User: The target is a DUF6916 domain-containing protein from an unclassified Sphingomonas: MIDTLTADSFEPHLNTPFAINVEGQEEVLTLVEIERYKASGDNRAPFALTFHGSLTDAMYESQMLPLDHGDMGRLDIFVSPFGRNADGTYRYHAVFN

The starting minibinder is: LRIFRSKKQSKEAVLKMYKRTIAAIKKYYKQNPELSEDAIKEEIKGLKNALVEAGLLKKEDVQ

Predicted structure:
């Protein structure tokens, strides 16, 4: 499933929530940006997703997160923090090959 | 689920979390070899930037 996803798969879901699918956790990551990269050699074009979290007093460490999306279903995505917004929420990257 | 609470953390706790997170990034990218060494560098740079912007680390602390 994840191996067949492309930047186009995510494009319709910009600005929608991806809920963290862990018991007792209610946070969502909002998809805010998709960056497309040029393929190297015969590889498919890579892309990166940017998510904004909602917590201001905590940061998710780089890890594989189980996410639920209303249209895309369950996705396991490796995310890494790469910034903090002015309102104190964090920005996360997910890179796909 | 690994969440790092940003209030009242010692510099030692931040550096310990930083080192374990770098190890997690490297492990993930070794299991996905089509991702380049440049991607690993960019992920680590991003982590440093997040910690600096959060006031948890200074740039000179992570040379």
């Amino acid at each position: 499933m994840i191996d067949t996803l492309t930047a186009d798969s995510f494009e319709p879901h910009l600005n929608t929530p991806f809920a963290i699918n862990v018991e007792g956790q209610e946070e969502v990551l909002t998809l805010v940006e998709i960056e497309r990269y040029k393929a190297s050699g015969d590889n498919r074009a890579p892309f990166a997703l940017t998510f904004h979290g909602s917590l201001t007093d905590a940061m998710y460490e780089s890890q594989m997160l189980p996410l639920d999306h209303g249209d895309m279903g369950r996705l396991d995505i490796f995310v890494s923090p790469f910034g903090r917004n002015a309102d104190g929420t964090y920005r996360y990257h997910a890179v796909f090959n | 689920l690994r969440i790092f609470r940003s209030k009242k953390q010692s510099k030692e706790a931040v550096l310990k979390m930083y080192k374990r997170t770098i190890a997690a990034i490297k492990k993930y990218y070794k299991q996905n070899p089509e991702l380049s060494e440049d991607a690993i560098k960019e992920e680590i740079k991003g982590l440093k930037n997040a910690l600096v912007e959060a006031g948890l680390l200074k740039k000179e602390d992570v040379q």

Where do they meet?

Advisor: The binder's short strand pairs with the target's backbone along D57 to E61. Its first helix lies over target M59, S62, M64 and F78, and its second over target S80 to R84 and Y90. All structures and binding outcomes here are computed, with no experiment behind them.

User: Taking the best design so far as the template, what does the first trial, R5D+E43D, do?

Advisor: The variant is predicted to bind far more weakly. In the template, strand residue R5 forms a salt bridge with target D57, and second-helix E43 hydrogen-bonds to target S80. The variant cannot be placed reliably, so charge repulsion at position 5 and shorter reach at 43 are only plausible causes.

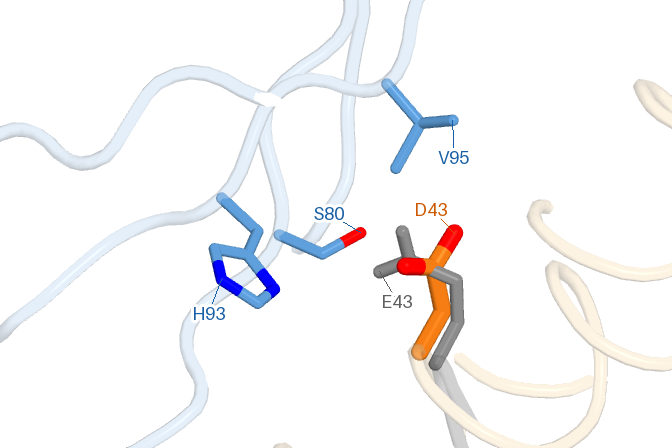
E43D, overlaid on the template's pose, with the old side chain gray, the new one orange, and target S80, H93 and V95 blue. Only one of the repeated predictions is pictured each time, with dashes for its possible hydrogen bonds; the text follows the consensus of the predictions, so the two can differ.

User: What about S6T+A50V?

Advisor: This pair is predicted to bind more tightly and becomes the template. Just past the strand, T6 keeps the hydrogen bonds to target D57 and adds contact with target A58 and Y90. In the second helix, V50 still covers target P81, F82 and G83 but also reaches M59 and Y90. Both larger side chains probably fill spare room, although binder L47 and L51 lose contacts.

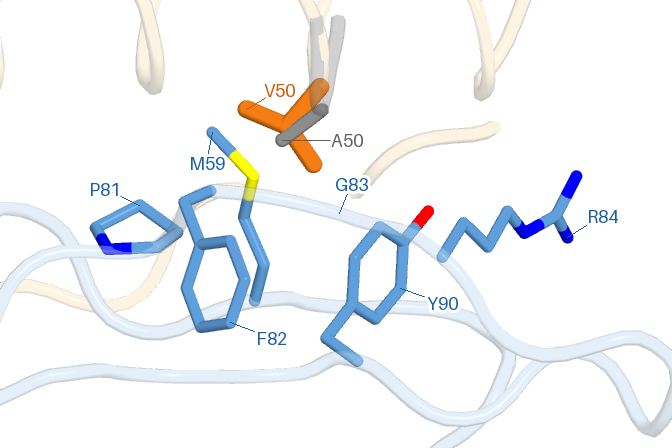
A50V beside target M59, P81, F82, G83 and Y90.

User: And R2T+G46V?

Advisor: Predicted binding is weaker. Just before the strand, T2 keeps R2's backbone pairing but loses its salt bridge to target E61 and hydrogen bond to target S62. Second-helix V46 gains contact with target F82, but binder N49 loses its hydrogen bond there, perhaps through crowding.

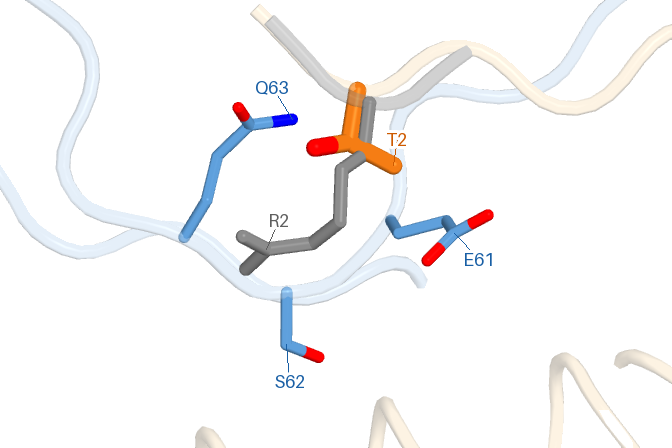
R2T beside target E61, S62 and Q63.

User: How does T21Q+E42H fare?

Advisor: It is predicted to bind about as tightly, so the template stays. First-helix Q21 adds hydrogen bonds to target S62, while second-helix H42 grazes target H93 where E42 had no lasting partner. New polar bonds may only repay the cost of displacing water.

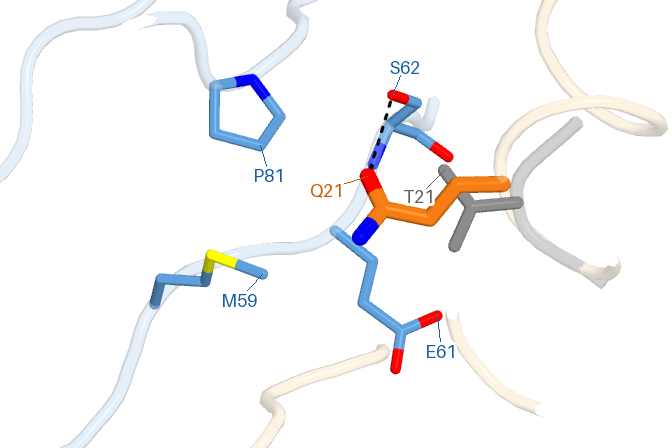
T21Q near target M59, E61, S62 and P81.

User: What happens with F4L+L47Y?

Advisor: The design is expected to bind much more weakly. L4 keeps the strand's backbone bond to target M59 and now leans against that residue, while binder M17 loses touch with it. Second-helix Y47 meets target P81 more fully than leucine did. These contacts do not explain so large a drop.

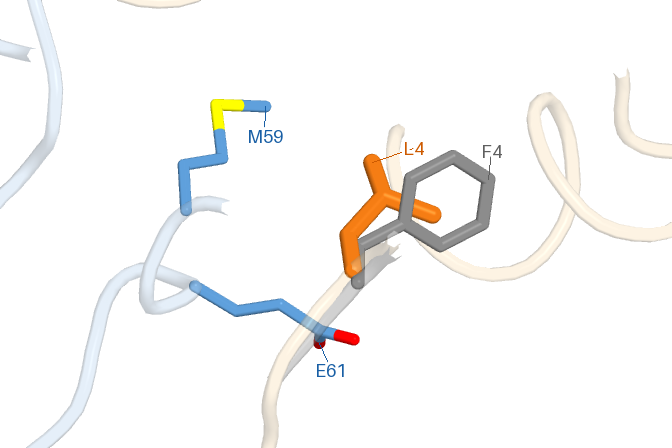
F4L beside target M59 and E61.

User: And R5H+L47N?

Advisor: This one is predicted to bind more weakly. H5 trades the salt bridge with target D57 for contact with target A58. N47, like leucine, only skims target P81. Losing the charge pair or a hydrophobic helix residue could be responsible.

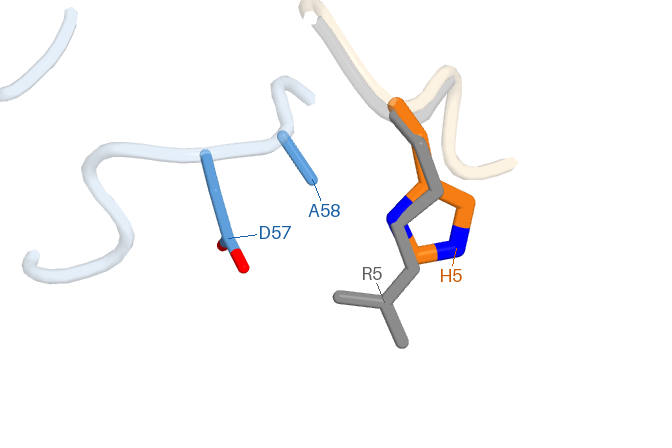
R5H beside target D57 and A58.

User: What does I3L+A39L do?

Advisor: It is predicted to bind more tightly, and both substitutions enter the template. Where I3 rested on target Y60, L3 also reaches target L55, A58 and M59, suggesting a better fit between the strand and this hydrophobic patch. Second-helix L39 brushes target V95 and N97, where alanine had no stable contact. The trial does not separate their contributions.

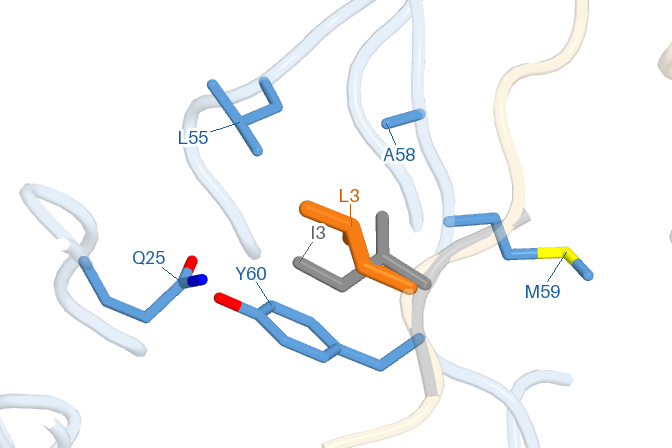
I3L among target L55, A58, M59 and Y60.

User: How about I25P+E53S?

Advisor: Modelled binding becomes far weaker. P25 retains contact with target S62 and adds F78, but proline probably distorts the first helix. In the second helix, the short S53 loses glutamate's hydrogen bond to the backbone of target R84.

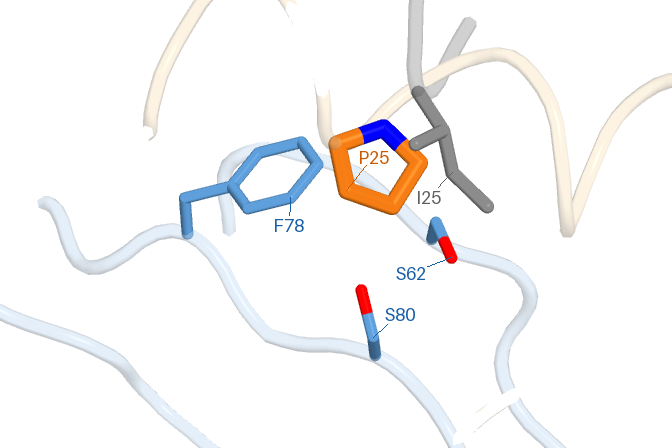
I25P near target S62, F78 and S80.

User: And T21Q+E34N?

Advisor: The pair is predicted to bind more weakly. Q21 again hydrogen-bonds to target S62, and loop residue N34 sits more snugly against target N97 than E34 did. However, binder E43 loses its hydrogen bonds to target S80 and H93, which may outweigh those gains.

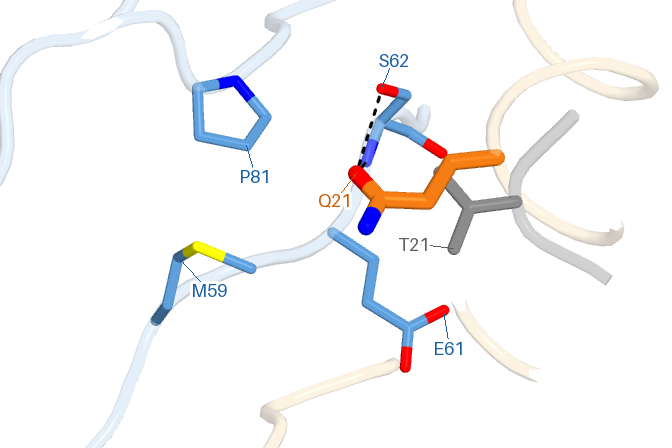
T21Q with target M59, E61, S62 and P81.

User: What comes of Y28F+V50A?

Advisor: Weaker binding is predicted. First-helix F28 keeps tyrosine's contacts with target M64 and F78, whereas A50 no longer reaches target M59 and Y90. That lost packing is a likely cause, though the missing hydroxyl may also matter.

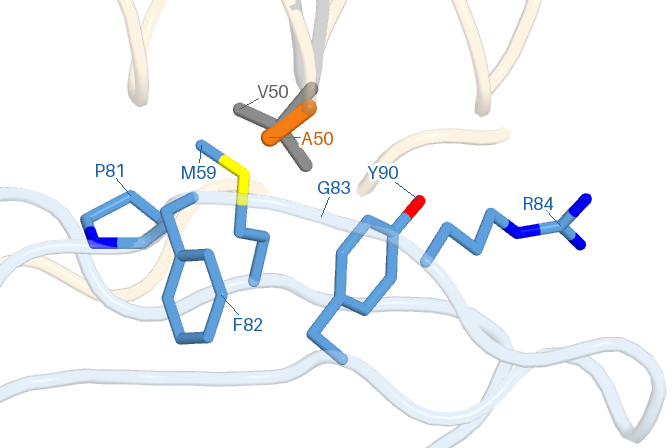
V50A beside target M59, P81, F82, G83 and Y90.

User: And E34N+K59E?

Advisor: Predicted binding is essentially unchanged, and the template stays. N34 turns a glancing contact with target N97 into a hydrogen bond involving the backbone. Binder position 59, in the terminal loop, has no lasting target contact with either charge.

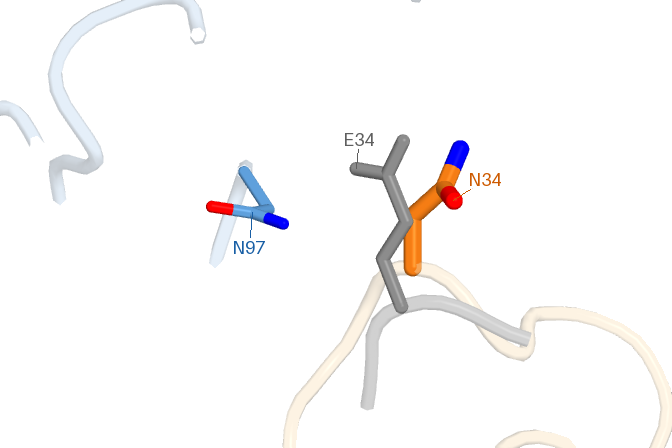
E34N beside target N97.

User: What about E34N+V50A?

Advisor: This variant is expected to bind more weakly. N34 bonds to target N97 as before, and A50 again gives up target M59 and Y90. Since E34N was tolerated in the previous trial, the loss of valine is the likelier cause.

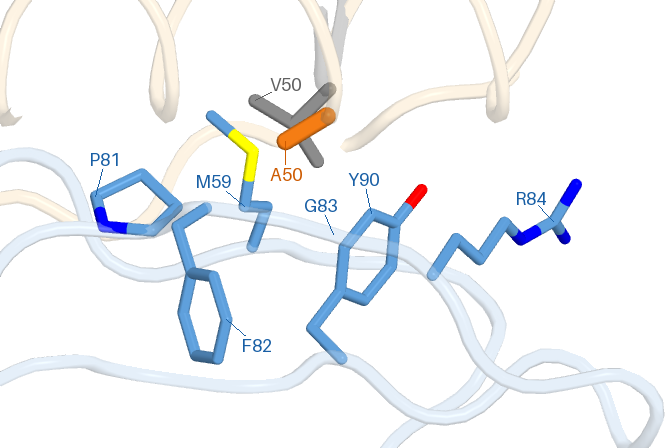
V50A near target M59, P81, F82, G83 and Y90.

User: How does Y28F+L47V do?

Advisor: It is predicted to bind more weakly. F28 still lies against target M64 and F78, and position 47 still just grazes target P81. The direct contacts explain little, though binder T21 loses target S62 and binder E43 loses its bond to target H93.

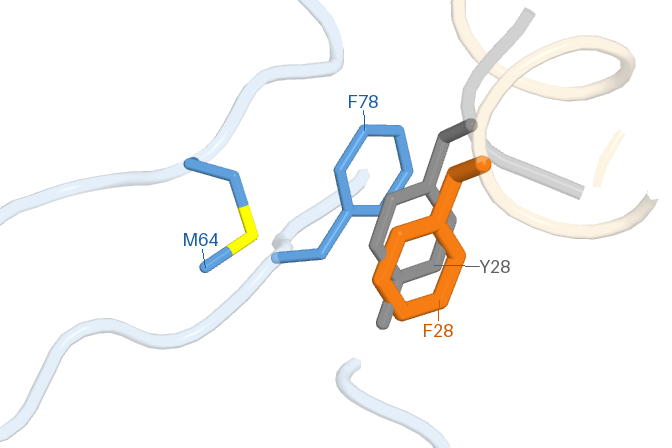
Y28F beside target M64 and F78.

User: And M17V+V50A?

Advisor: The prediction is weaker binding. First-helix V17 keeps target E61 but loses M59, while A50 loses target M59, F82 and Y90. Shortening both side chains probably leaves the target's methionine poorly covered.

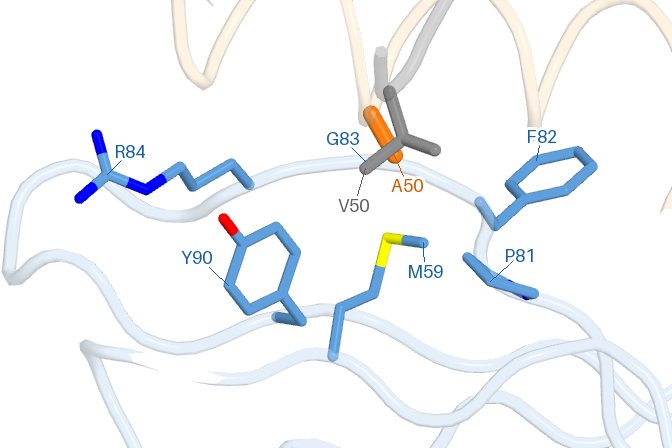
V50A with target M59, P81, F82, G83 and Y90.

User: What does L3M+L47E give?

Advisor: It gives a design predicted to bind more weakly. M3 holds target L55 and Y60 but loses A58 and M59. E47 makes only faint contacts and brings a charge near the nonpolar target M59 and P81, which may also cost something.

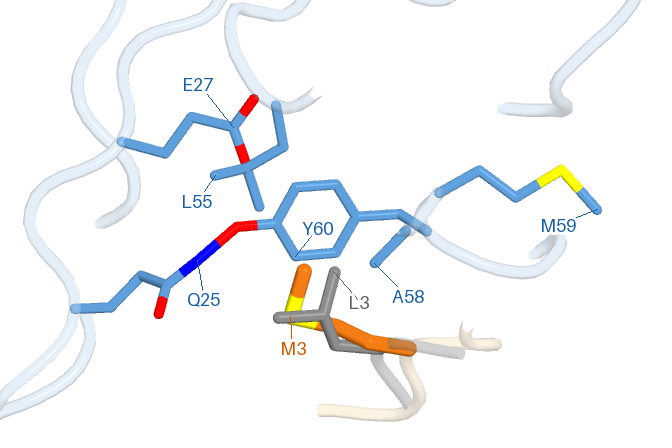
L3M among target L55, A58, M59 and Y60.

User: And L3Y+Y29I?

Advisor: This pair is predicted to bind far more weakly. Y3 keeps target A58 and Y60 but loses L55 and M59, so the ring may fit poorly. First-helix I29 loses tyrosine's light contact with target F78 and V95. Either substitution could contribute.

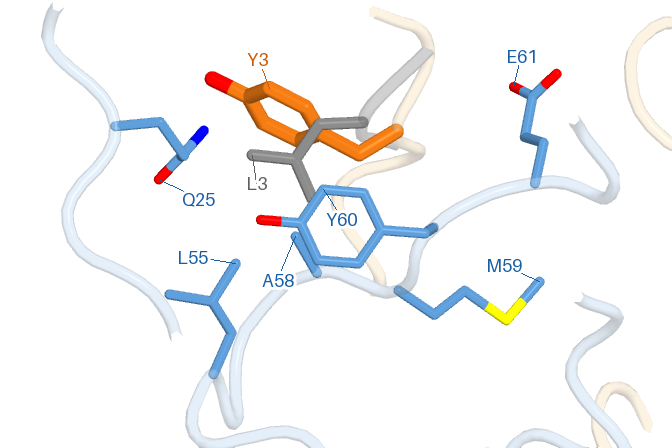
L3Y among target L55, A58, M59 and Y60.

User: What about Y28D+E53D?

Advisor: Binding is expected to weaken. D28 keeps target F78 but loses M64, placing a charge on a hydrophobic surface. D53 loses the hydrogen bond to the backbone of target R84, as serine did, suggesting that this bond needs glutamate's length.

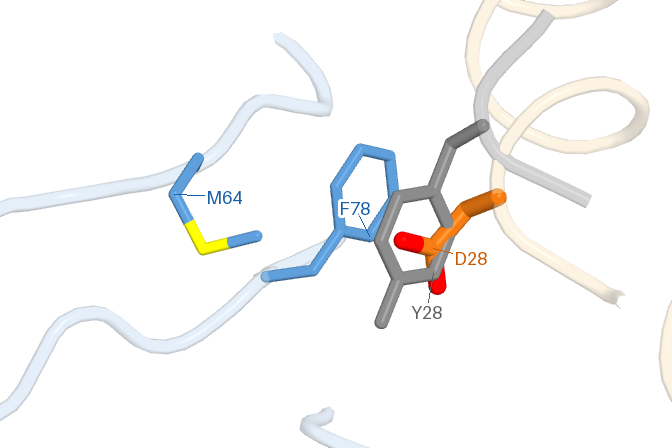
Y28D beside target M64 and F78.

User: Which design is best overall?

Advisor: The template carrying I3L+S6T+A39L+A50V, which is predicted to bind far more tightly than the start, with a confidently modelled interface. Its sequence is: LRLFRTKKQSKEAVLKMYKRTIAAIKKYYKQNPELSEDLIKEEIKGLKNVLVEAGLLKKEDVQ

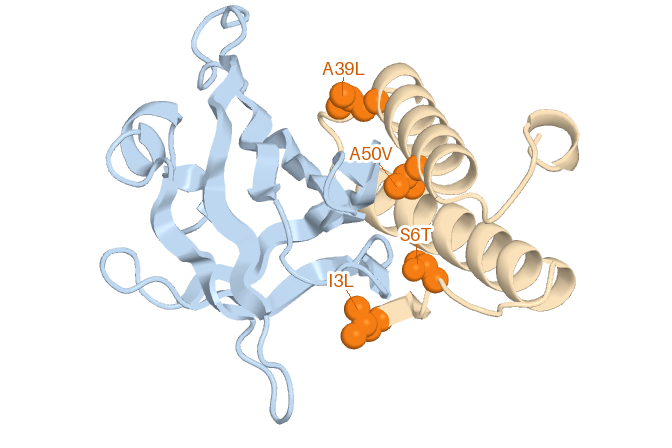
The final complex, with the target pale blue, the binder pale orange and the substituted side chains as orange spheres.

User: What does this target want from a binder?

Advisor: The predictions favor backbone pairing from binder positions 2, 4 and 6 to target E61, M59 and D57, surrounded by close hydrophobic packing. At binder position 3, leucine covers more of the target's L55 to Y60 patch than isoleucine, methionine or tyrosine. At 50, valine reaches target M59 and Y90, which alanine misses. The favored design also has threonine at 6, a long nonpolar M17, and aromatic F4, Y28 and Y29.

Around that core, the predictions favor long polar side chains: binder R20 for target E61, binder E43 for target S80 and H93, and binder E53 for the backbone of target R84.

They disfavor shortening binder positions 2, 17, 43, 50 or 53, replacing R5 or L47, putting an acid at 28, or placing proline in the first helix. Because every trial changes two residues, each single-position preference remains an inference.